# Side-chain swaps in a nanobody against a helix-turn-helix protein

The target is a helix-turn-helix protein from unclassified Dolichocephalovirinae, possibly a single domain of it.

Target sequence: MPRPIDQRVSDHVGAVVAETREKRGLSRAELARGMGISEVAMHHYEKGNRRITVDNLFTLASLLGKPVSHFYKGLEIEGPAALTPAPRAKVKTSA

Starting nanobody sequence: QVQLQESGGGLVQPGGSLRLSCAASGTTSGLSIAGWYRQAPGKERELVASIFPGGITVYAESVEGRFTISRDNVKNTLYLQMNSLKPEDTAMYYCRDGDTQSWGQGTQVTVSS

All structures and binding changes here come from computer prediction, not from lab measurement.

1. Ile33Trp changes a CDR1 residue of the binder that rests against the target's Arg24 and Leu26 (numbering is sequential along each chain, not by an antibody scheme). Judged against the starting design, the swap confers greatly diminished predicted binding. No reliable bound arrangement emerges, perhaps because the indole ring is too large for the space isoleucine fills. The starting sequence remains the working design.

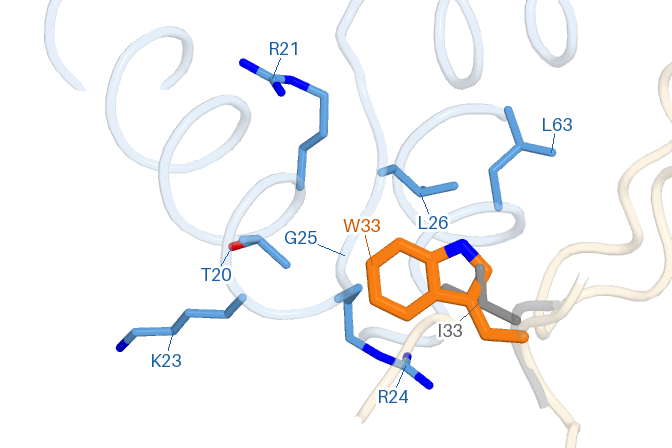
Ile33Trp laid onto the earlier design's pose near target Arg24, Leu26 and Leu63, with the old side chain gray, the new one orange and target residues blue. These views use one predicted model apiece and draw its polar contacts as dashes; a bond that most other predictions lack is treated as absent in the text.

2. Asp99Ile replaces a CDR3 aspartate that forms a salt bridge with target Arg24. In silico, this should lower affinity sharply, so it is dropped. The nanobody can no longer be placed with confidence. A likely reason is that isoleucine offers the positively charged arginine neither a countercharge nor a hydrogen bond.

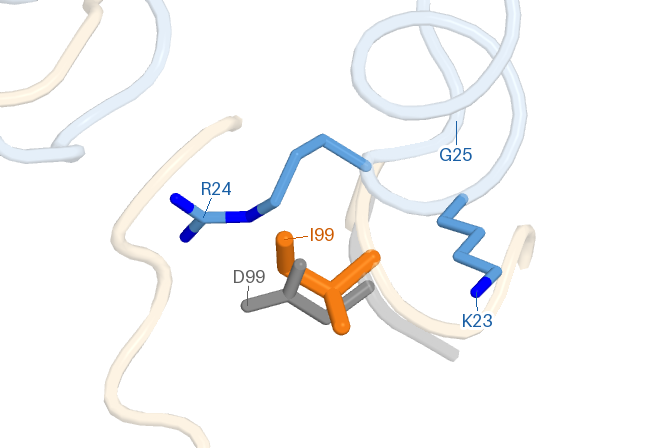
Asp99Ile laid onto the earlier design's pose, with target Lys23, Arg24 and Gly25.

3. Arg96Tyr alters a CDR3 arginine that hydrogen-bonds to the backbone of Gly25, in a target loop. With this swap, affinity will probably fall a long way, and the working design keeps arginine. The prediction gives no dependable complex. Tyrosine may lack the flexible reach needed to bring a hydrogen-bond donor to that backbone.

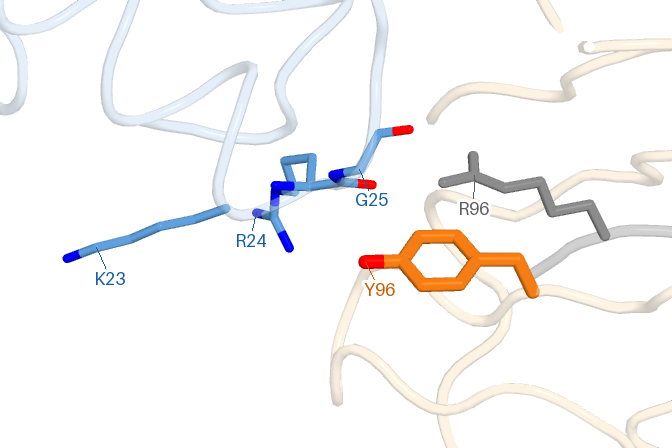
Arg96Tyr beside target Lys23, Arg24 and Gly25.

4. Pro53Ala changes a CDR2 proline that lies against target Leu63 and Gly65, at the end of a helix. Compared with the working design, it confers improved predicted binding and is carried forward. Ala53 makes a backbone-to-backbone hydrogen bond with target Leu63, and the binder's Gly54 gains another with target Ser62. Proline has no amide hydrogen and restricts the chain's shape, so removing it plausibly lets the two backbones pair.

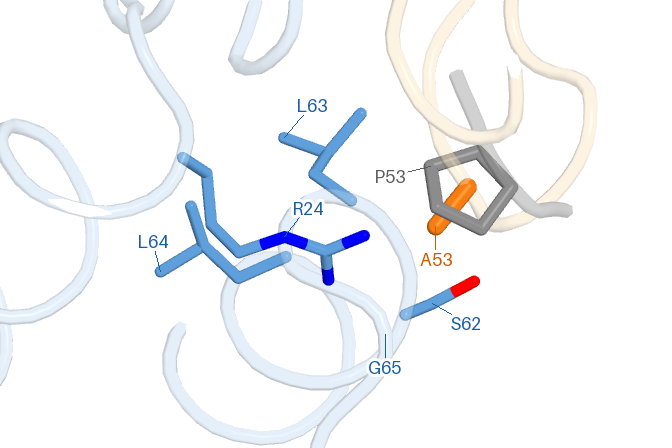
Pro53Ala with target Ser62, Leu63, Leu64 and Gly65.

5. Arg96Ser puts a small polar residue in place of the binder arginine that bonds to the backbone of target Gly25. By computation, it should weaken binding considerably, and it is discarded. Ser96 makes no consistent contact with the target. Taken with the tyrosine result, this suggests that a hydroxyl cannot stand in for arginine's long, charged side chain.

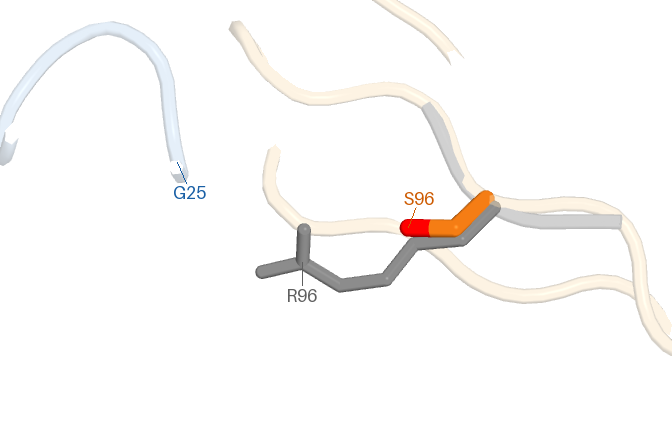
Arg96Ser and target Gly25.

6. Ser32Asn replaces a CDR1 serine that hydrogen-bonds to target Arg24. Here predicted affinity stays about the same, and the working design retains serine. Asn32 only grazes that arginine, so the serine's hydrogen bond seems to contribute little.

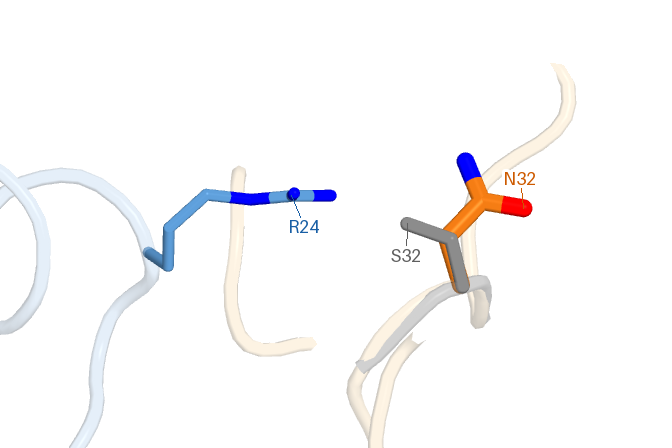
Ser32Asn and target Arg24.

7. Ile33Val/Val58Ile/Gly98Ser makes a modest change in each CDR. In the working design, Ile33 contacts target Arg24, Leu26 and Leu64, Val58 leans on target Arg33, and Gly98 brushes target Lys23, Arg24 and Gly25. Against that design, the trio confers much poorer predicted binding and is set aside. No trustworthy complex results. Lost packing at position 33 or crowding at 58 or 98 could be responsible, but the effects cannot be separated.

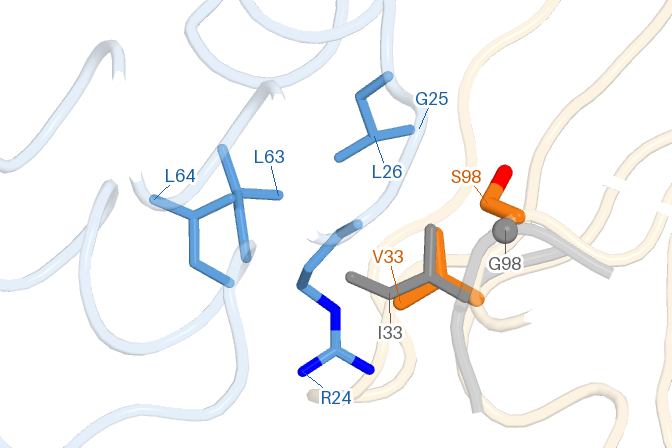
Ile33Val and Gly98Ser with target Arg24, Gly25, Leu26 and Leu64.

8. Phe52Lys/Ala53Leu/Val58Phe reworks CDR2. Phe52 sits against target Leu26, Glu30, Leu31, Gly34 and Leu63, Ala53 pairs with the backbone of target Leu63, and Val58 touches target Arg33. In silico, the combination should cut affinity severely, so it is not kept. The binding geometry becomes uncertain. Putting a charged lysine into a leucine-rich patch looks costly, though either of the enlarged side chains could also contribute.

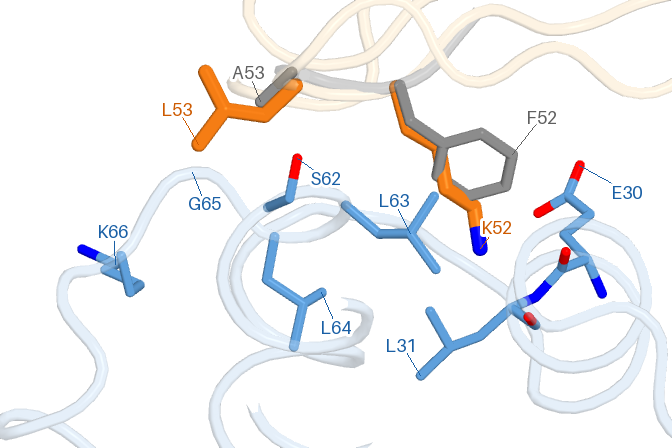
Phe52Lys and Ala53Leu laid onto the earlier design's pose, near target Glu30, Leu31 and Leu63.

9. Asp99Ser exchanges the binder's salt-bridge partner for target Arg24 for a small, neutral residue. With this change, affinity is expected to drop steeply, and aspartate stays. There is no convincing bound structure. Since polar serine and nonpolar isoleucine both fare badly, the negative charge is probably what matters.

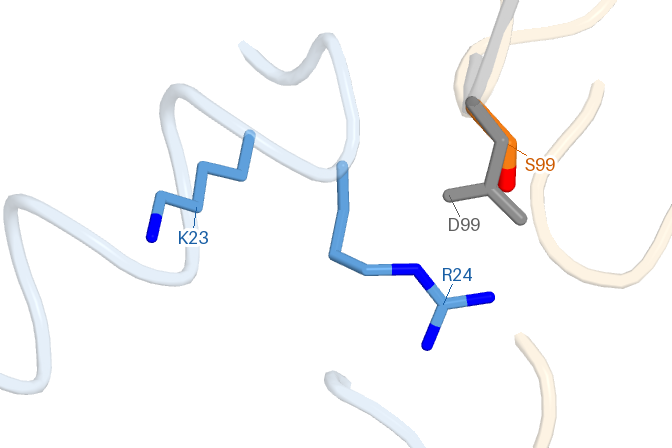
Asp99Ser laid onto the earlier design's pose, beside target Lys23 and Arg24.

10. Gly54Asn adds a side chain to the CDR2 glycine whose backbone bonds to that of target Ser62. Relative to the working design, it confers better modelled binding and is adopted. Asn54 lies against target Ser62 and Leu63, while the binder's Ser50 picks up a hydrogen bond to target Glu30. The gain may come from covering a part of the helix end that glycine leaves open.

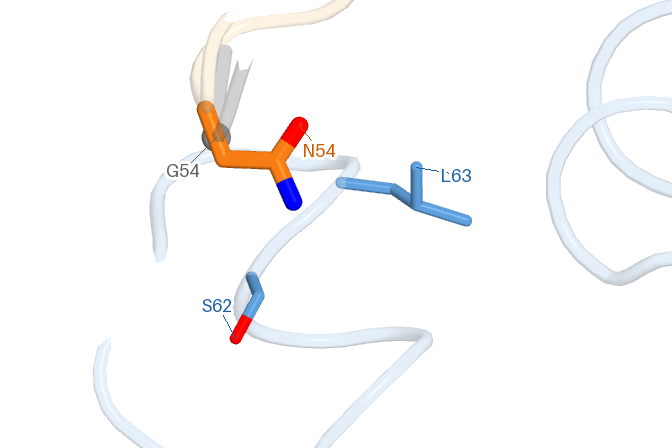
Gly54Asn with target Ser62 and Leu63.

11. Ile33Trp/Tyr59Ile/Gly98Lys involves all three CDRs. Ile33 meets target Arg24, Leu26 and Leu64, Tyr59 bonds through its backbone to target Arg33, and Gly98 now shares a backbone hydrogen bond with target Gly25. By prediction, these swaps should lower affinity greatly, and none is retained. The nanobody finds no well-defined position. Ile33Trp is damaging alone in trial 1 and may be enough to explain this, so little can be said about the other two.

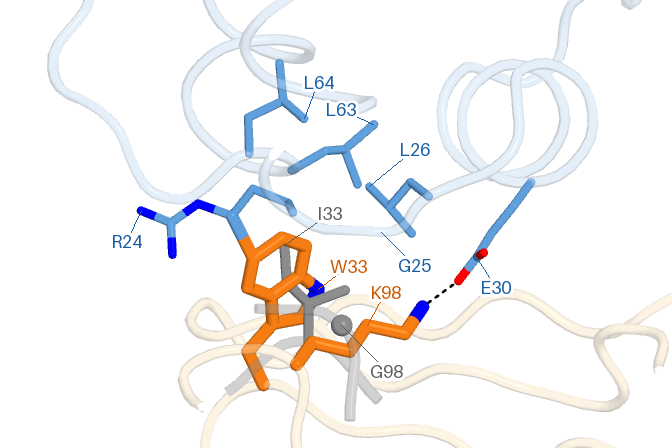
Ile33Trp and Gly98Lys with target Arg24, Gly25, Leu26 and Leu64.

12. Ser50Tyr places an aromatic ring where the CDR2 serine hydrogen-bonds to target Glu30. Computed affinity stays roughly put, and the working design is unchanged. Tyr50 bonds to the backbone of target Arg24 and presses against that residue and target Leu26. The binder's Tyr37 moves its hydrogen bond from target Glu30 to the backbone of target Gly25, binder Asn54 gains a backbone bond with target Ser62, and binder Glu64 forms a salt bridge with target Arg33. Meanwhile, binder Ser32 and Ile33 lose their contacts with target Arg24 and Leu26, respectively. The gains and losses appear to cancel.

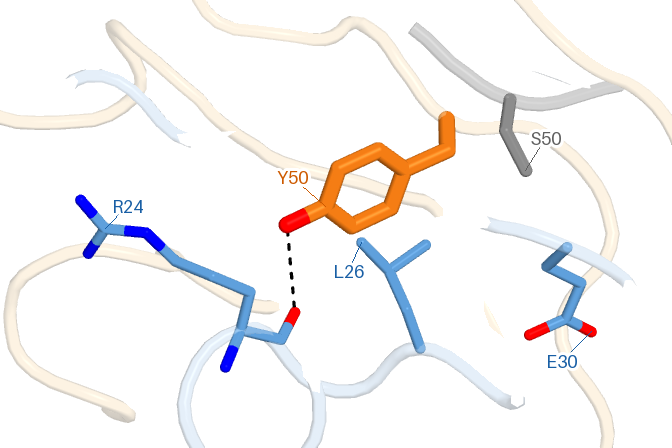
Ser50Tyr with target Arg24, Leu26 and Glu30.

13. Ile33Pro replaces the CDR1 isoleucine nestled against target Arg24, Leu26 and Leu64. Judged against the working design, it confers far weaker predicted binding and is dropped. Of those residues, Pro33 touches only Arg24. The hydrogen bonds from binder Ser32 to target Arg24 and from binder Gly98 to target Gly25 also disappear. New contacts from binder Asn54 to the target Ser62 backbone and from binder Gln101 to target Lys23 do not compensate. Proline probably both reduces hydrophobic packing and distorts the nearby backbone.

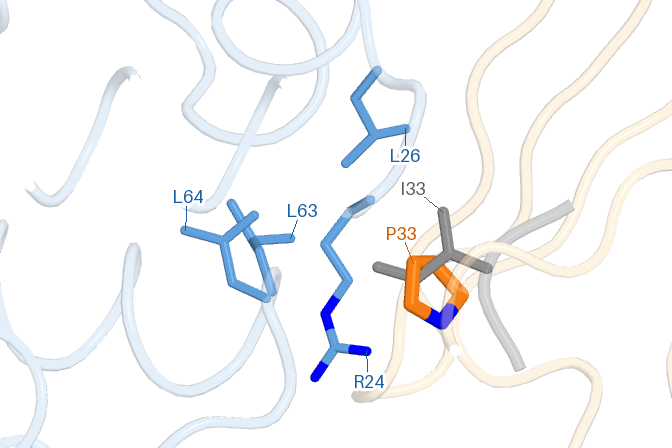
Ile33Pro with target Arg24, Leu26, Leu63 and Leu64.

14. Ala53Leu enlarges the CDR2 residue that pairs with the backbone of target Leu63. In silico, it should reduce affinity drastically, so alanine remains. No credible complex is predicted. Leucine has the same backbone groups as alanine, which points to its bulk as the likely obstacle to a close approach.

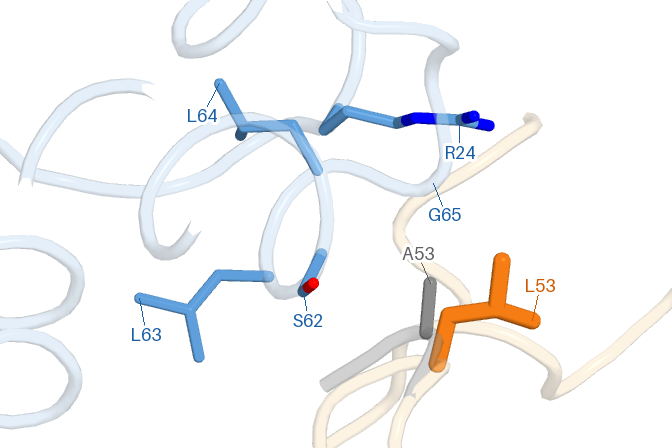
Ala53Leu with target Ser62, Leu63, Leu64 and Gly65.

15. Ser32Glu/Ser50Leu/Gln101Lys changes one polar residue in each CDR. Ser32 hydrogen-bonds to target Arg24, Ser50 does so to target Glu30, and Gln101 bonds to the backbone of target Glu22 while touching target Gly25. With these swaps, affinity is expected to increase, and all three enter the working design. Glu32 forms a salt bridge with target Arg24, Leu50 settles against target Leu26 and Glu30, and Lys101 preserves the glutamine's contacts. The binder's Leu47 loses contact with target Glu30. Both the added charge pair and the extra hydrophobic packing could help, but no single swap can be given the credit.

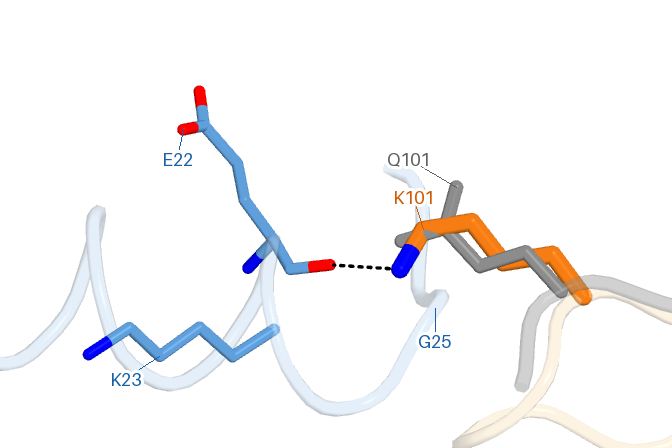
Gln101Lys with target Glu22, Lys23 and Gly25.

16. Leu50Arg brings a positive charge to the CDR2 position lying against target Leu26 and Glu30. Compared with the working design, it confers markedly diminished predicted binding, and leucine stays. Arg50 still touches target Leu26 and forms a salt bridge with target Glu30. Binder Leu47 regains its contact with that glutamate, and binder Lys101 adds a bond to the backbone of target Lys23. These contacts do not explain the loss. One possibility is that partly burying the arginine costs more than the salt bridge repays.

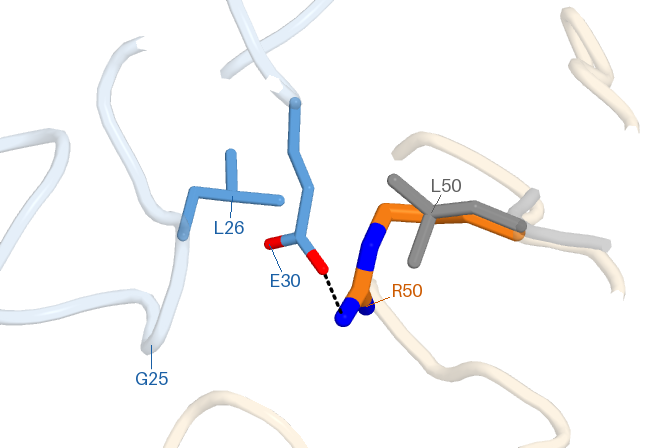
Leu50Arg with target Gly25, Leu26 and Glu30.

17. Phe52Ser removes the CDR2 ring that contacts target Leu26, Leu31, Gly34 and Leu63. By computation, this should lower affinity a great deal, so it is not adopted. Ser52 reaches only target Leu63. Its neighbors suffer too: Leu50 comes away from target Glu30, and Ala53 and Asn54 lose their backbone bond and packing, respectively, with target Leu63. The ring probably fills the hydrophobic patch and holds the surrounding loop in place.

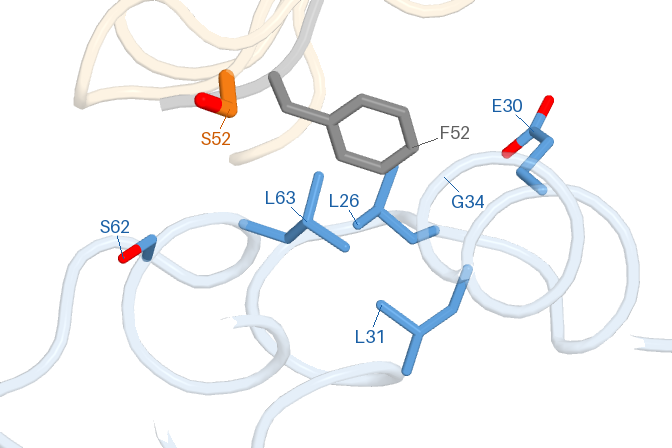
Phe52Ser with target Leu26, Leu31, Gly34 and Leu63.

The best design overall is the one from trial 15, carrying Ser32Glu/Ser50Leu/Pro53Ala/Gly54Asn/Gln101Lys. Its predicted binding is far better than that of the starting nanobody, and its interface is modelled with confidence.

Final sequence: QVQLQESGGGLVQPGGSLRLSCAASGTTSGLEIAGWYRQAPGKERELVALIFANGITVYAESVEGRFTISRDNVKNTLYLQMNSLKPEDTAMYYCRDGDTKSWGQGTQVTVSS

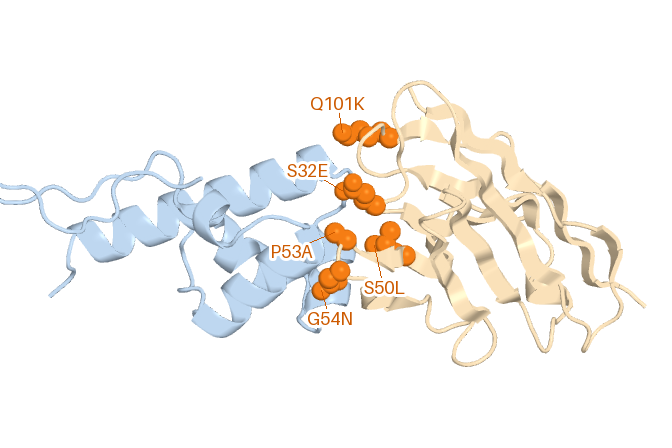
The whole final complex, with the target pale blue, the binder pale orange and the side chains that differ from the start as orange spheres.

The predictions favor a binder that covers the target's Leu26, Leu31 and Leu63 with well-fitted hydrophobic side chains, chiefly Phe52 and Ile33. Leucine at binder position 50 extends that packing, although its benefit is seen only in combination. At the helix end formed by target Ser62 and Leu63, they favor a small residue with a free backbone amide at binder position 53, followed by asparagine at 54.

On the polar side, the predictions favor Asp99 in the binder as a countercharge to target Arg24, and Arg96 to reach the backbone of target Gly25. Binder Glu32 and Lys101 suit the same region, but neither is tested alone. The changes to avoid in the binder are neutralizing position 99, replacing Arg96, removing the ring at 52, and placing tryptophan or proline at 33, leucine at 53 or arginine at 50, even though that last swap adds a salt bridge.